Designing a minibinder against a Nocardia Orf3-like protein

A cysteine in one of the target's strands marks this binding site, with a loop on either side of the strand and an acidic stretch of helix nearby. The target is the plasmid pRiA4b Orf3-like domain-containing protein of a Nocardia species, possibly just one domain of it. All structures and binding outcomes here come from computation, not experiment.

Target sequence: MADMKPLSRRGPRRKRPVTFRLHASIVGTEPPLFRWLEVSSELFLNDLHEVIGASFGWVDRASHEFRCGPAFDDPTMERYICPEAVEDGDTAVPEEQVRLDELITTPGDTLFYLYDFADLWVHHMVLDEIKPRTAKMPRARCAGGMRDCPVDVYGGVAKY

Starting binder, 63 residues: SDYDILEKLLMVIYQDPDTKIWNVFIRINDRKYRFSLGTTDEDEAYERAYEIAEELLEEDRRR

Here is the predicted structure of the unmutated complex.
Amino acid sequence: MADMKPLSRRGPRRKRPVTFRLHASIVGTEPPLFRWLEVSSELFLNDLHEVIGASFGWVDRASHEFRCGPAFDDPTMERYICPEAVEDGDTAVPEEQVRLDELITTPGDTLFYLYDFADLWVHHMVLDEIKPRTAKMPRARCAGGMRDCPVDVYGGVAKY
Amino acid sequence: SDYDILEKLLMVIYQDPDTKIWNVFIRINDRKYRFSLGTTDEDEAYERAYEIAEELLEEDRRR
């Protein structure tokens, strides 16, 4: 019995790329703040970070982190960390080593993205649909959503 | 084509949820660019985004 480490949540990469349609919402917002994202399954998480920033309007002035697991606060969540965290001595997996399709494979699968460790904007991303890719599709598009980005709100979602 | 723009950069096309105007984010190496595409028509937005990407790649090639 492995009593010190949970099983890895990273699986095999797809042989052929597909488009993942993600519903990405900021936890705790009312009315909901969300975006629909269509992204290549072969994106690495550092690229997905850029997609999220563009789609929500984050100006990339804060640290971030991805988490994979059953719930944001679950201690068994796997963490995939930004370059700043690596430079600060964090030993979790660097995000640029992880491809999105290692983490989500089936509609209903989820991924979390944390923006700004002080304010902690939690993005809950759910895989809604898997679609074929065409040769001329950009690797990412955001085709809709709700509400403006809350960049100037101190205290995170509680103050929004 | 021998040249695939999408292999040389990260391009994200995104729509403002209120105005419905399309925008593009482009990263080439360490350089990041953001432009309004000035249209609510997704097909027109896509064509404009590709034109911008081609221009940026040409400028980057000259550096």

In the starting model, binder Ile13 and Gln15, in the first strand, form backbone hydrogen bonds with the target strand carrying Ala140 and Cys142. Binder Arg27 and Lys32 face the acidic helix, home to target Asp47 and Glu50. Every edit is to the binder, and each candidate is built on and compared with the best design so far.

Problem: What does M11L, in the first strand, do to the starting design?

Solution: It is predicted to improve binding and is carried forward. Methionine and leucine alike only graze target Pro138, Arg139 and Ala140. Nearby, binder Leu10 gains contact with target Arg139, while binder Val12 loses target Ala54. The less flexible leucine may help settle the strand, though its own contacts do not explain the gain.

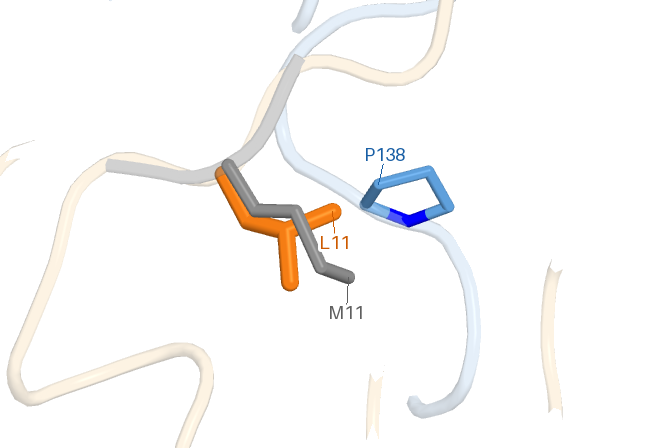
M11L beside target Pro138, with the old side chain gray, the new one orange and target residues blue. These views use one predicted model apiece and draw its polar contacts as dashes; the text goes by what most predictions agree on, which may be fewer bonds.

Problem: How does Y3A + Y50I, which removes a tyrosine from each helix, fare?

Solution: This candidate is predicted to bind better, so both edits stay. Binder Ala3 touches target Ala135 as the tyrosine did. Binder Ile50 cannot keep its predecessor's hydrogen bond to the backbone of target Lys136, but binder Tyr46 takes it over. The helices may sit more comfortably against this loop, although neither edit can be credited alone.

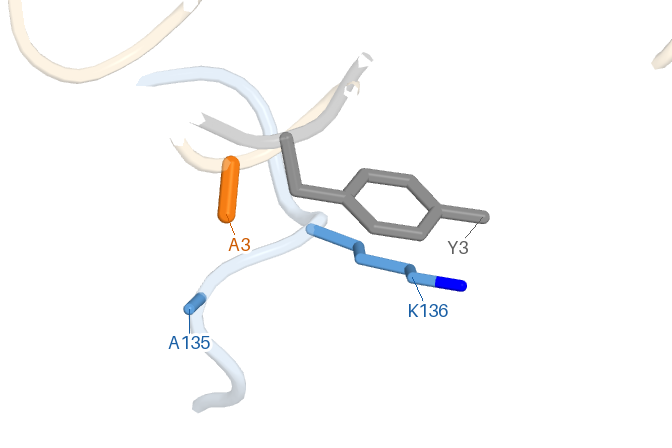
Y3A near target Ala135 and Lys136.

Problem: What follows from A3F + E7L in the first helix?

Solution: The pair is predicted to impair binding and is dropped. Binder Phe3 loses the alanine's contact with target Ala135, and Leu7 lacks the glutamate's light touch on target Arg139. Binder Leu6 also leaves target Lys136, Met137 and Pro138. Despite gains elsewhere, the helix appears to pull away from the loop, so the added hydrophobic surface finds no partner.

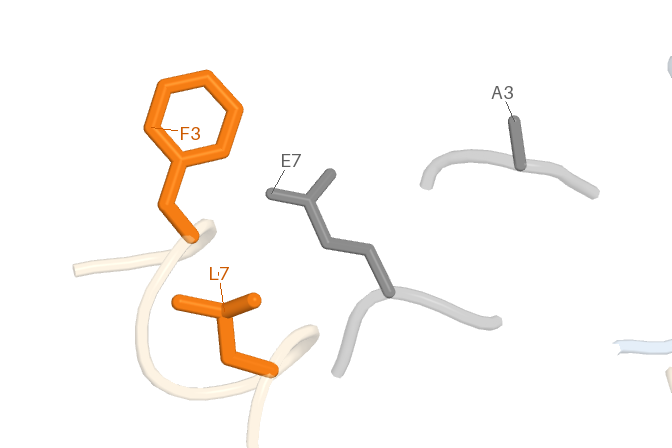
A3F + E7L, with the old binder laid onto the new pose and no target residue close enough to draw.

Problem: What happens with V12S in the first strand?

Solution: The edit is predicted to be tolerated, with no clear gain, and Val12 stays. Valine lies against target Val51 and Ala140, whereas the smaller, polar serine keeps only Ala140. New contacts from binder Tyr14 to target Ser55 and binder Trp22 to target Cys142 may compensate, though binder Lys32 also nears the like charge of target Arg61.

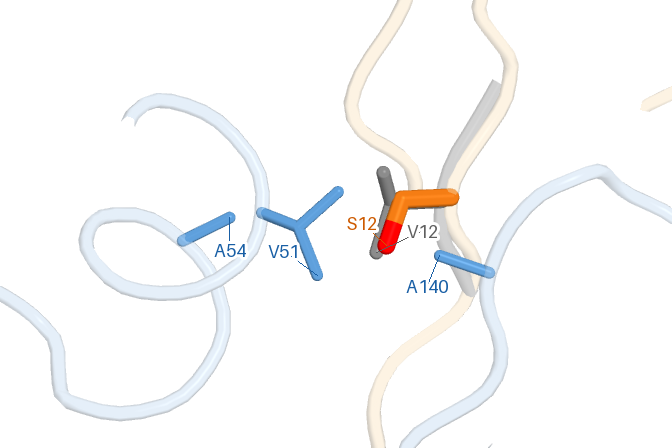
V12S among target Val51, Ala54 and Ala140.

Problem: How does K32R, in the third strand, compare?

Solution: Predicted binding is essentially unchanged, and the lysine is retained. Binder Arg32 preserves the salt bridge to target Glu50 but loses the lysine's packing against it, while binder Arg27 gains a bridge to the same glutamate. Either positive side chain seems to serve here.

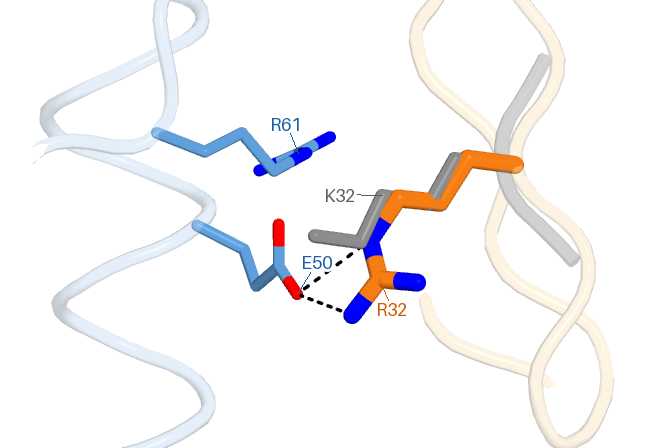
K32R with target Glu50 and Arg61.

Problem: What is the effect of P17L, in the loop after the first strand?

Solution: It is predicted to be tolerated but no more, and is not adopted here. Proline touches target Arg35, and the longer leucine also reaches target Gly144, Gly145 and Met146. A wider contact does not automatically improve a design.

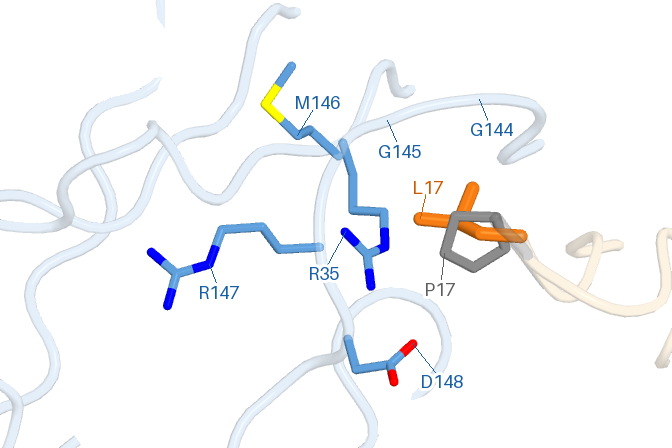
P17L beside target Arg35 and the loop from Gly144 to Asp148.

Problem: How does V12W + W22M + R27H, across the first two strands, turn out?

Solution: The combination is predicted to be severely damaging and is discarded. Beforehand, binder Val12 meets target Val51 and Ala140, binder Trp22 meets target Arg141 and Ala143, and binder Arg27 pairs with target Asp47. Afterwards, the binder cannot be placed reliably. Crowding at position 12, loss of the large ring at 22 and the mostly neutral histidine at 27 could each contribute.

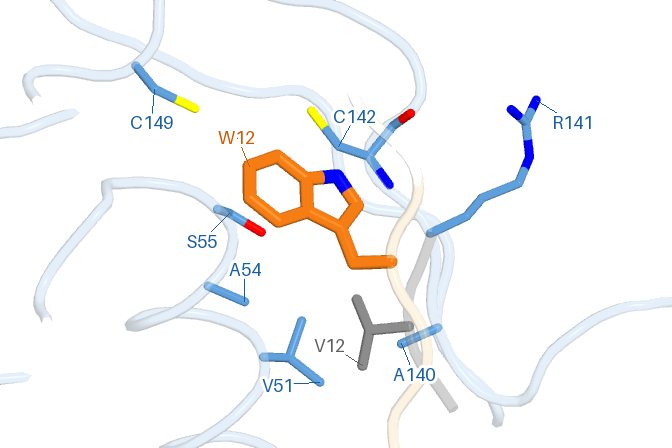
V12W amid target residues including Val51, Ala54, Ala140 and Cys142.

Problem: What does R27F, in the second strand, do by itself?

Solution: The candidate is predicted to bind far worse, and Arg27 remains. Phenylalanine rests against target Glu50 but cannot replace the salt bridge to target Asp47. Binder Ala3, Leu6 and Leu10 also lose contact with target Ala135, Pro138 and Glu50, respectively. This single edit suggests that a positive side chain here helps seat the whole binder against the acidic helix.

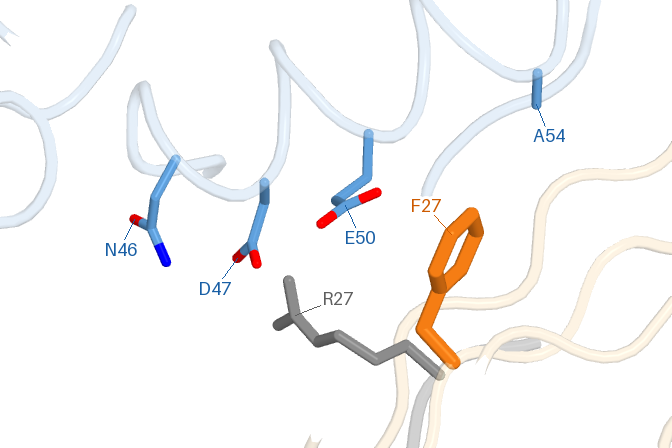
R27F facing target Asn46, Asp47, Glu50 and Ala54.

Problem: What comes of V12L + W22D + R27H in the first two strands?

Solution: These edits are predicted to impair binding greatly, and none is kept. The model finds no dependable arrangement of the complex. Binder position 12 grows beside target Val51, a small acid replaces the ring that covered target Arg141 and Ala143, and the arginine that paired with target Asp47 is gone. Their separate costs are unknown.

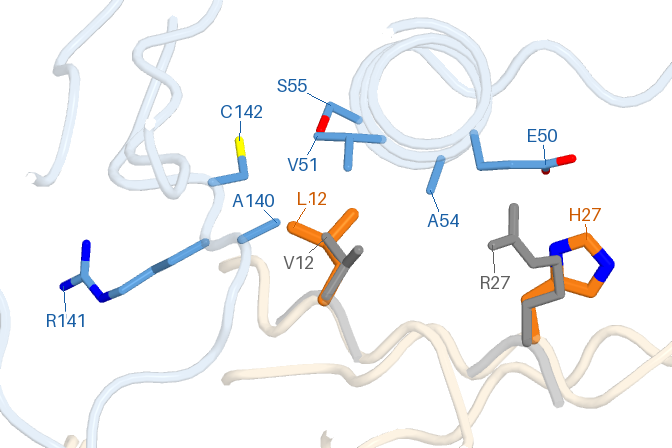
V12L and R27H near target Glu50, Val51, Ala54 and Ala140.

Problem: How does L11Y + V12L, at adjacent strand positions, perform?

Solution: Much worse binding is predicted, so the pair is set aside. In the best design so far, binder Leu11 makes a backbone hydrogen bond with target Arg139, and Val12 fits against target Val51 and Ala140. The candidate has no trustworthy placement, even with binder Trp22 and Arg27 intact. Extra bulk may obstruct strand pairing, but either edit could be responsible.

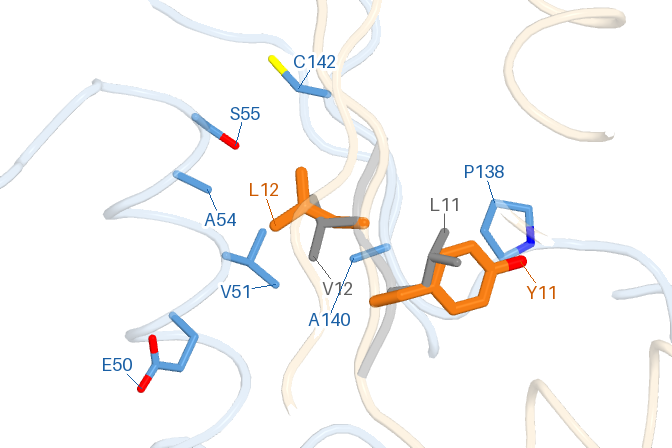
L11Y + V12L near target Val51, Ala54, Pro138 and Ala140.

Problem: What about P17L + D18R + R27K, in the loop and second strand?

Solution: This set is predicted to be advantageous and becomes the best design so far. Binder Leu17 again extends from target Arg35 to Gly144, Gly145 and Met146. Binder Arg18 has no lasting target contact, but it removes an aspartate that sat near the like charge of target Asp148. Binder Lys27 keeps the salt bridge to target Asp47 and also pairs with and leans on Glu50. Since P17L alone makes little difference, better charge matching is a plausible cause, though neither of the other edits is isolated.

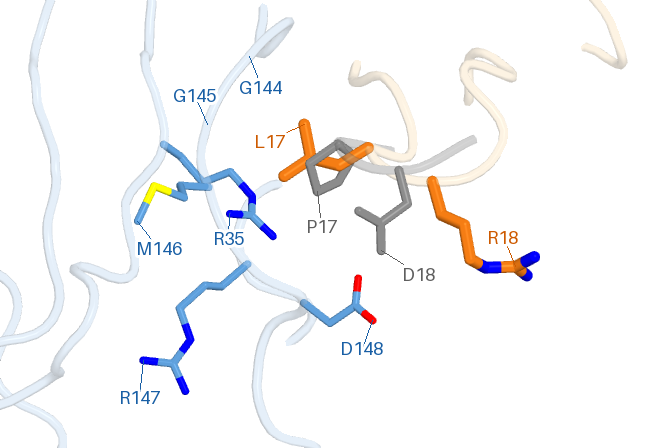
P17L and D18R beside target Arg35, Gly145, Met146 and Asp148.

Problem: What results from A3F + L10I, in the first helix and first strand?

Solution: The edits are predicted to be very damaging and are not retained. Binder Phe3 keeps contact with target Ala135 this time. Binder Leu10 spans target Asp47, Glu50 and Arg139, but isoleucine, which branches closer to the backbone, reaches only Asp47. Binder Glu7 and Leu11 lose their hydrogen bonds involving target Arg139, and binder Leu6 leaves target Met137. Leucine's shape may matter, though A3F could share the blame.

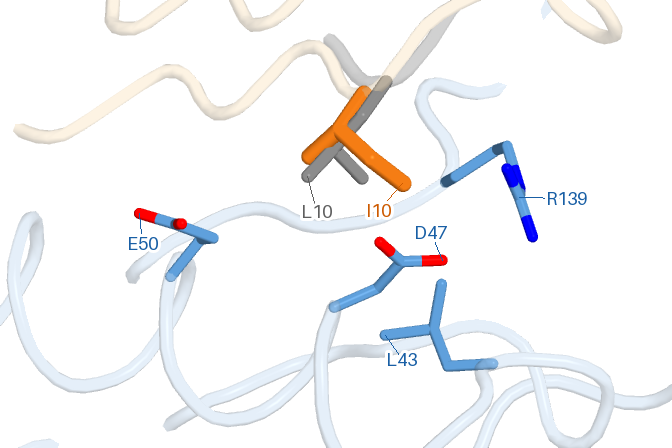
L10I among target Leu43, Asp47, Glu50 and Arg139.

Problem: How does V12Y + K32Y + R34M, in the first and third strands, compare?

Solution: It is predicted to bind far worse and is abandoned. The binder's position becomes too uncertain to read new contacts. A ring replaces the compact valine beside target Val51 and Ala140, and binder position 32 loses the charge that paired with target Glu50. Binder Arg34 has no stable target contact to lose, so the other edits are the more obvious suspects.

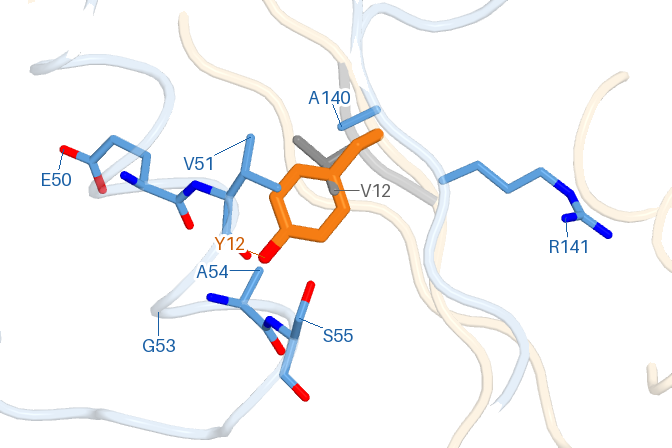
V12Y laid onto the earlier design's pose, near target Val51, Ala54 and Ala140.

Problem: What does L10H + L11Q + E42D, in the first strand and second helix, bring?

Solution: A large loss of binding is predicted, and the leucines and glutamate stay. Binder His10 hydrogen-bonds to target Asp47 but gives up Glu50 and Arg139. Binder Gln11 loses the backbone bonds to target Arg139 and Ala140. The shorter binder Asp42 still forms a salt bridge with target Arg141, without the glutamate's packing. Contacts from the first helix also fall away, suggesting that a new polar bond cannot repay a loosened interface.

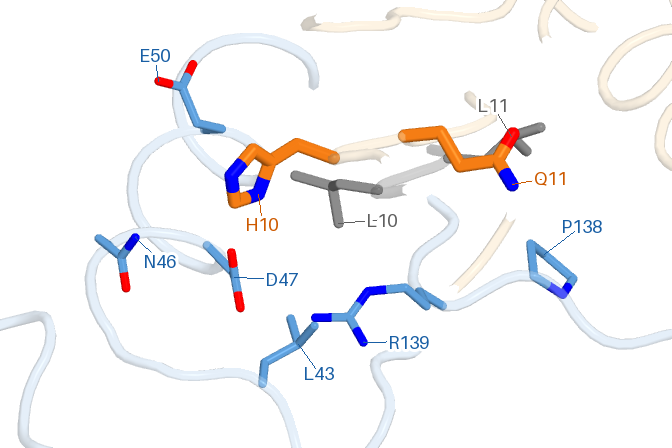
L10H and L11Q near target Asp47, Glu50, Pro138 and Arg139.

Problem: What is the outcome of L9Y + L11F + E42A, spanning a loop, strand and helix?

Solution: The candidate is predicted to impair binding sharply and goes no further. Binder Tyr9 merely brushes target Arg139, as leucine did. Binder Phe11 gains target Pro138 and keeps the backbone bond to Ala140, but loses the one to Arg139. Binder Ala42 forfeits both packing and salt bridge with target Arg141, and binder Ala3, Leu6 and Glu7 lose contacts with the target loop. Both the bulky ring and the missing charge may contribute.

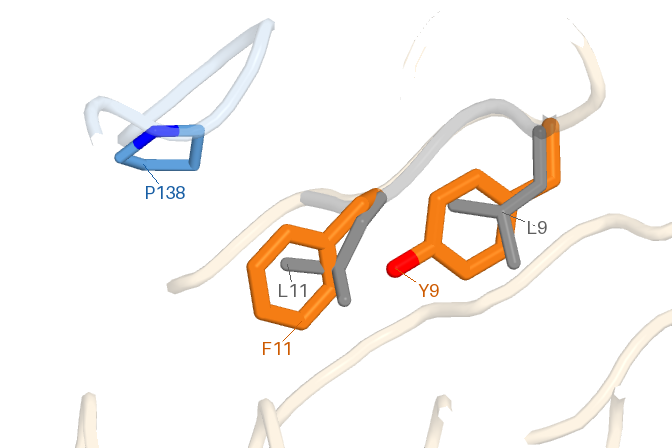
L11F and L9Y with target Pro138.

Problem: Where does L9T + Y14V + K27R, in a loop and two strands, leave the design?

Solution: The set is predicted to be tolerated, without clear benefit, and is not adopted. Binder Thr9 gains a backbone hydrogen bond with target Arg139, while binder Leu11 loses its bond to target Ala140. Binder Val14 keeps the tyrosine's contacts with target Ala54 and Cys142 and adds Ser55. Binder Arg27 bridges target Asp47 and Glu50 as lysine does, without the packing on Glu50. Gains and losses appear to balance.

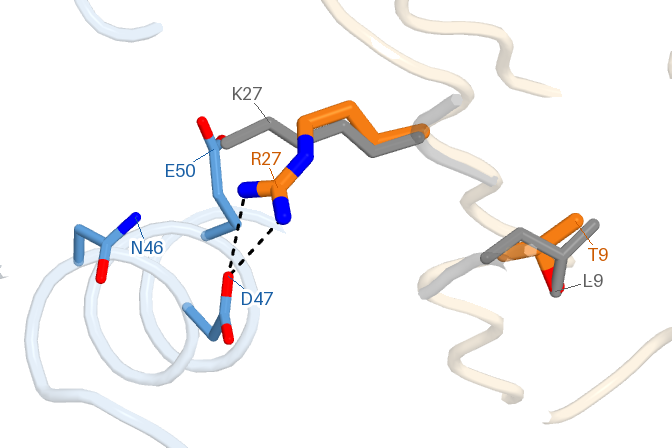
K27R and L9T, shown with target Asn46, Asp47 and Glu50.

The best design overall carries Y3A + M11L + P17L + D18R + R27K + Y50I. It is predicted to bind far better than the starting design, with a confidently modelled interface.

Final binder: SDADILEKLLLVIYQDLRTKIWNVFIKINDRKYRFSLGTTDEDEAYERAIEIAEELLEEDRRR

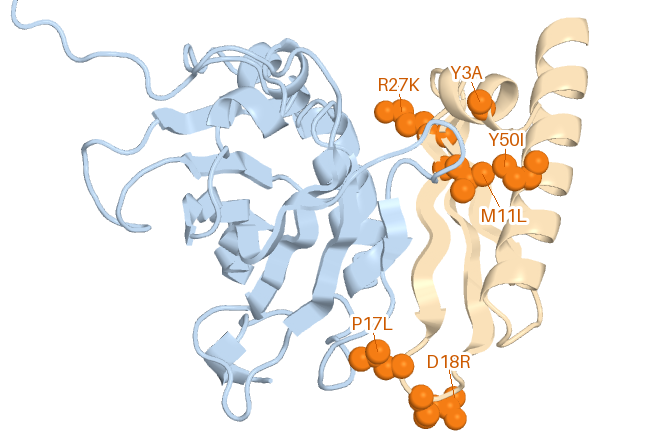
The final complex, with the target pale blue, the binder pale orange and side chains that differ from the start as orange spheres.

The predictions favor a binder strand that pairs through residues 11, 13 and 15 with the backbone of target Arg139, Ala140 and Cys142. Leucine suits binder positions 10 and 11, and a small residue, valine or serine, suits position 12. Against target Asp47 and Glu50, they favor lysine or arginine at binder positions 27 and 32. The best model also keeps binder Trp22 and Glu42 against target Arg141, and binder Ala3, Leu6 and Tyr46 along the target loop from Ala135 to Pro138. Binder positions 9, 14 and 17 appear more forgiving.

The clearest thing to avoid is trading the positive charge at binder position 27 for phenylalanine. Judging only from combined edits, the predictions also disfavor bulk at position 12, aromatic or polar replacements at 10 and 11, isoleucine at 10, phenylalanine at 3, an acid at 18 near target Asp148, and removal of Trp22, Glu42 or the charge at 32.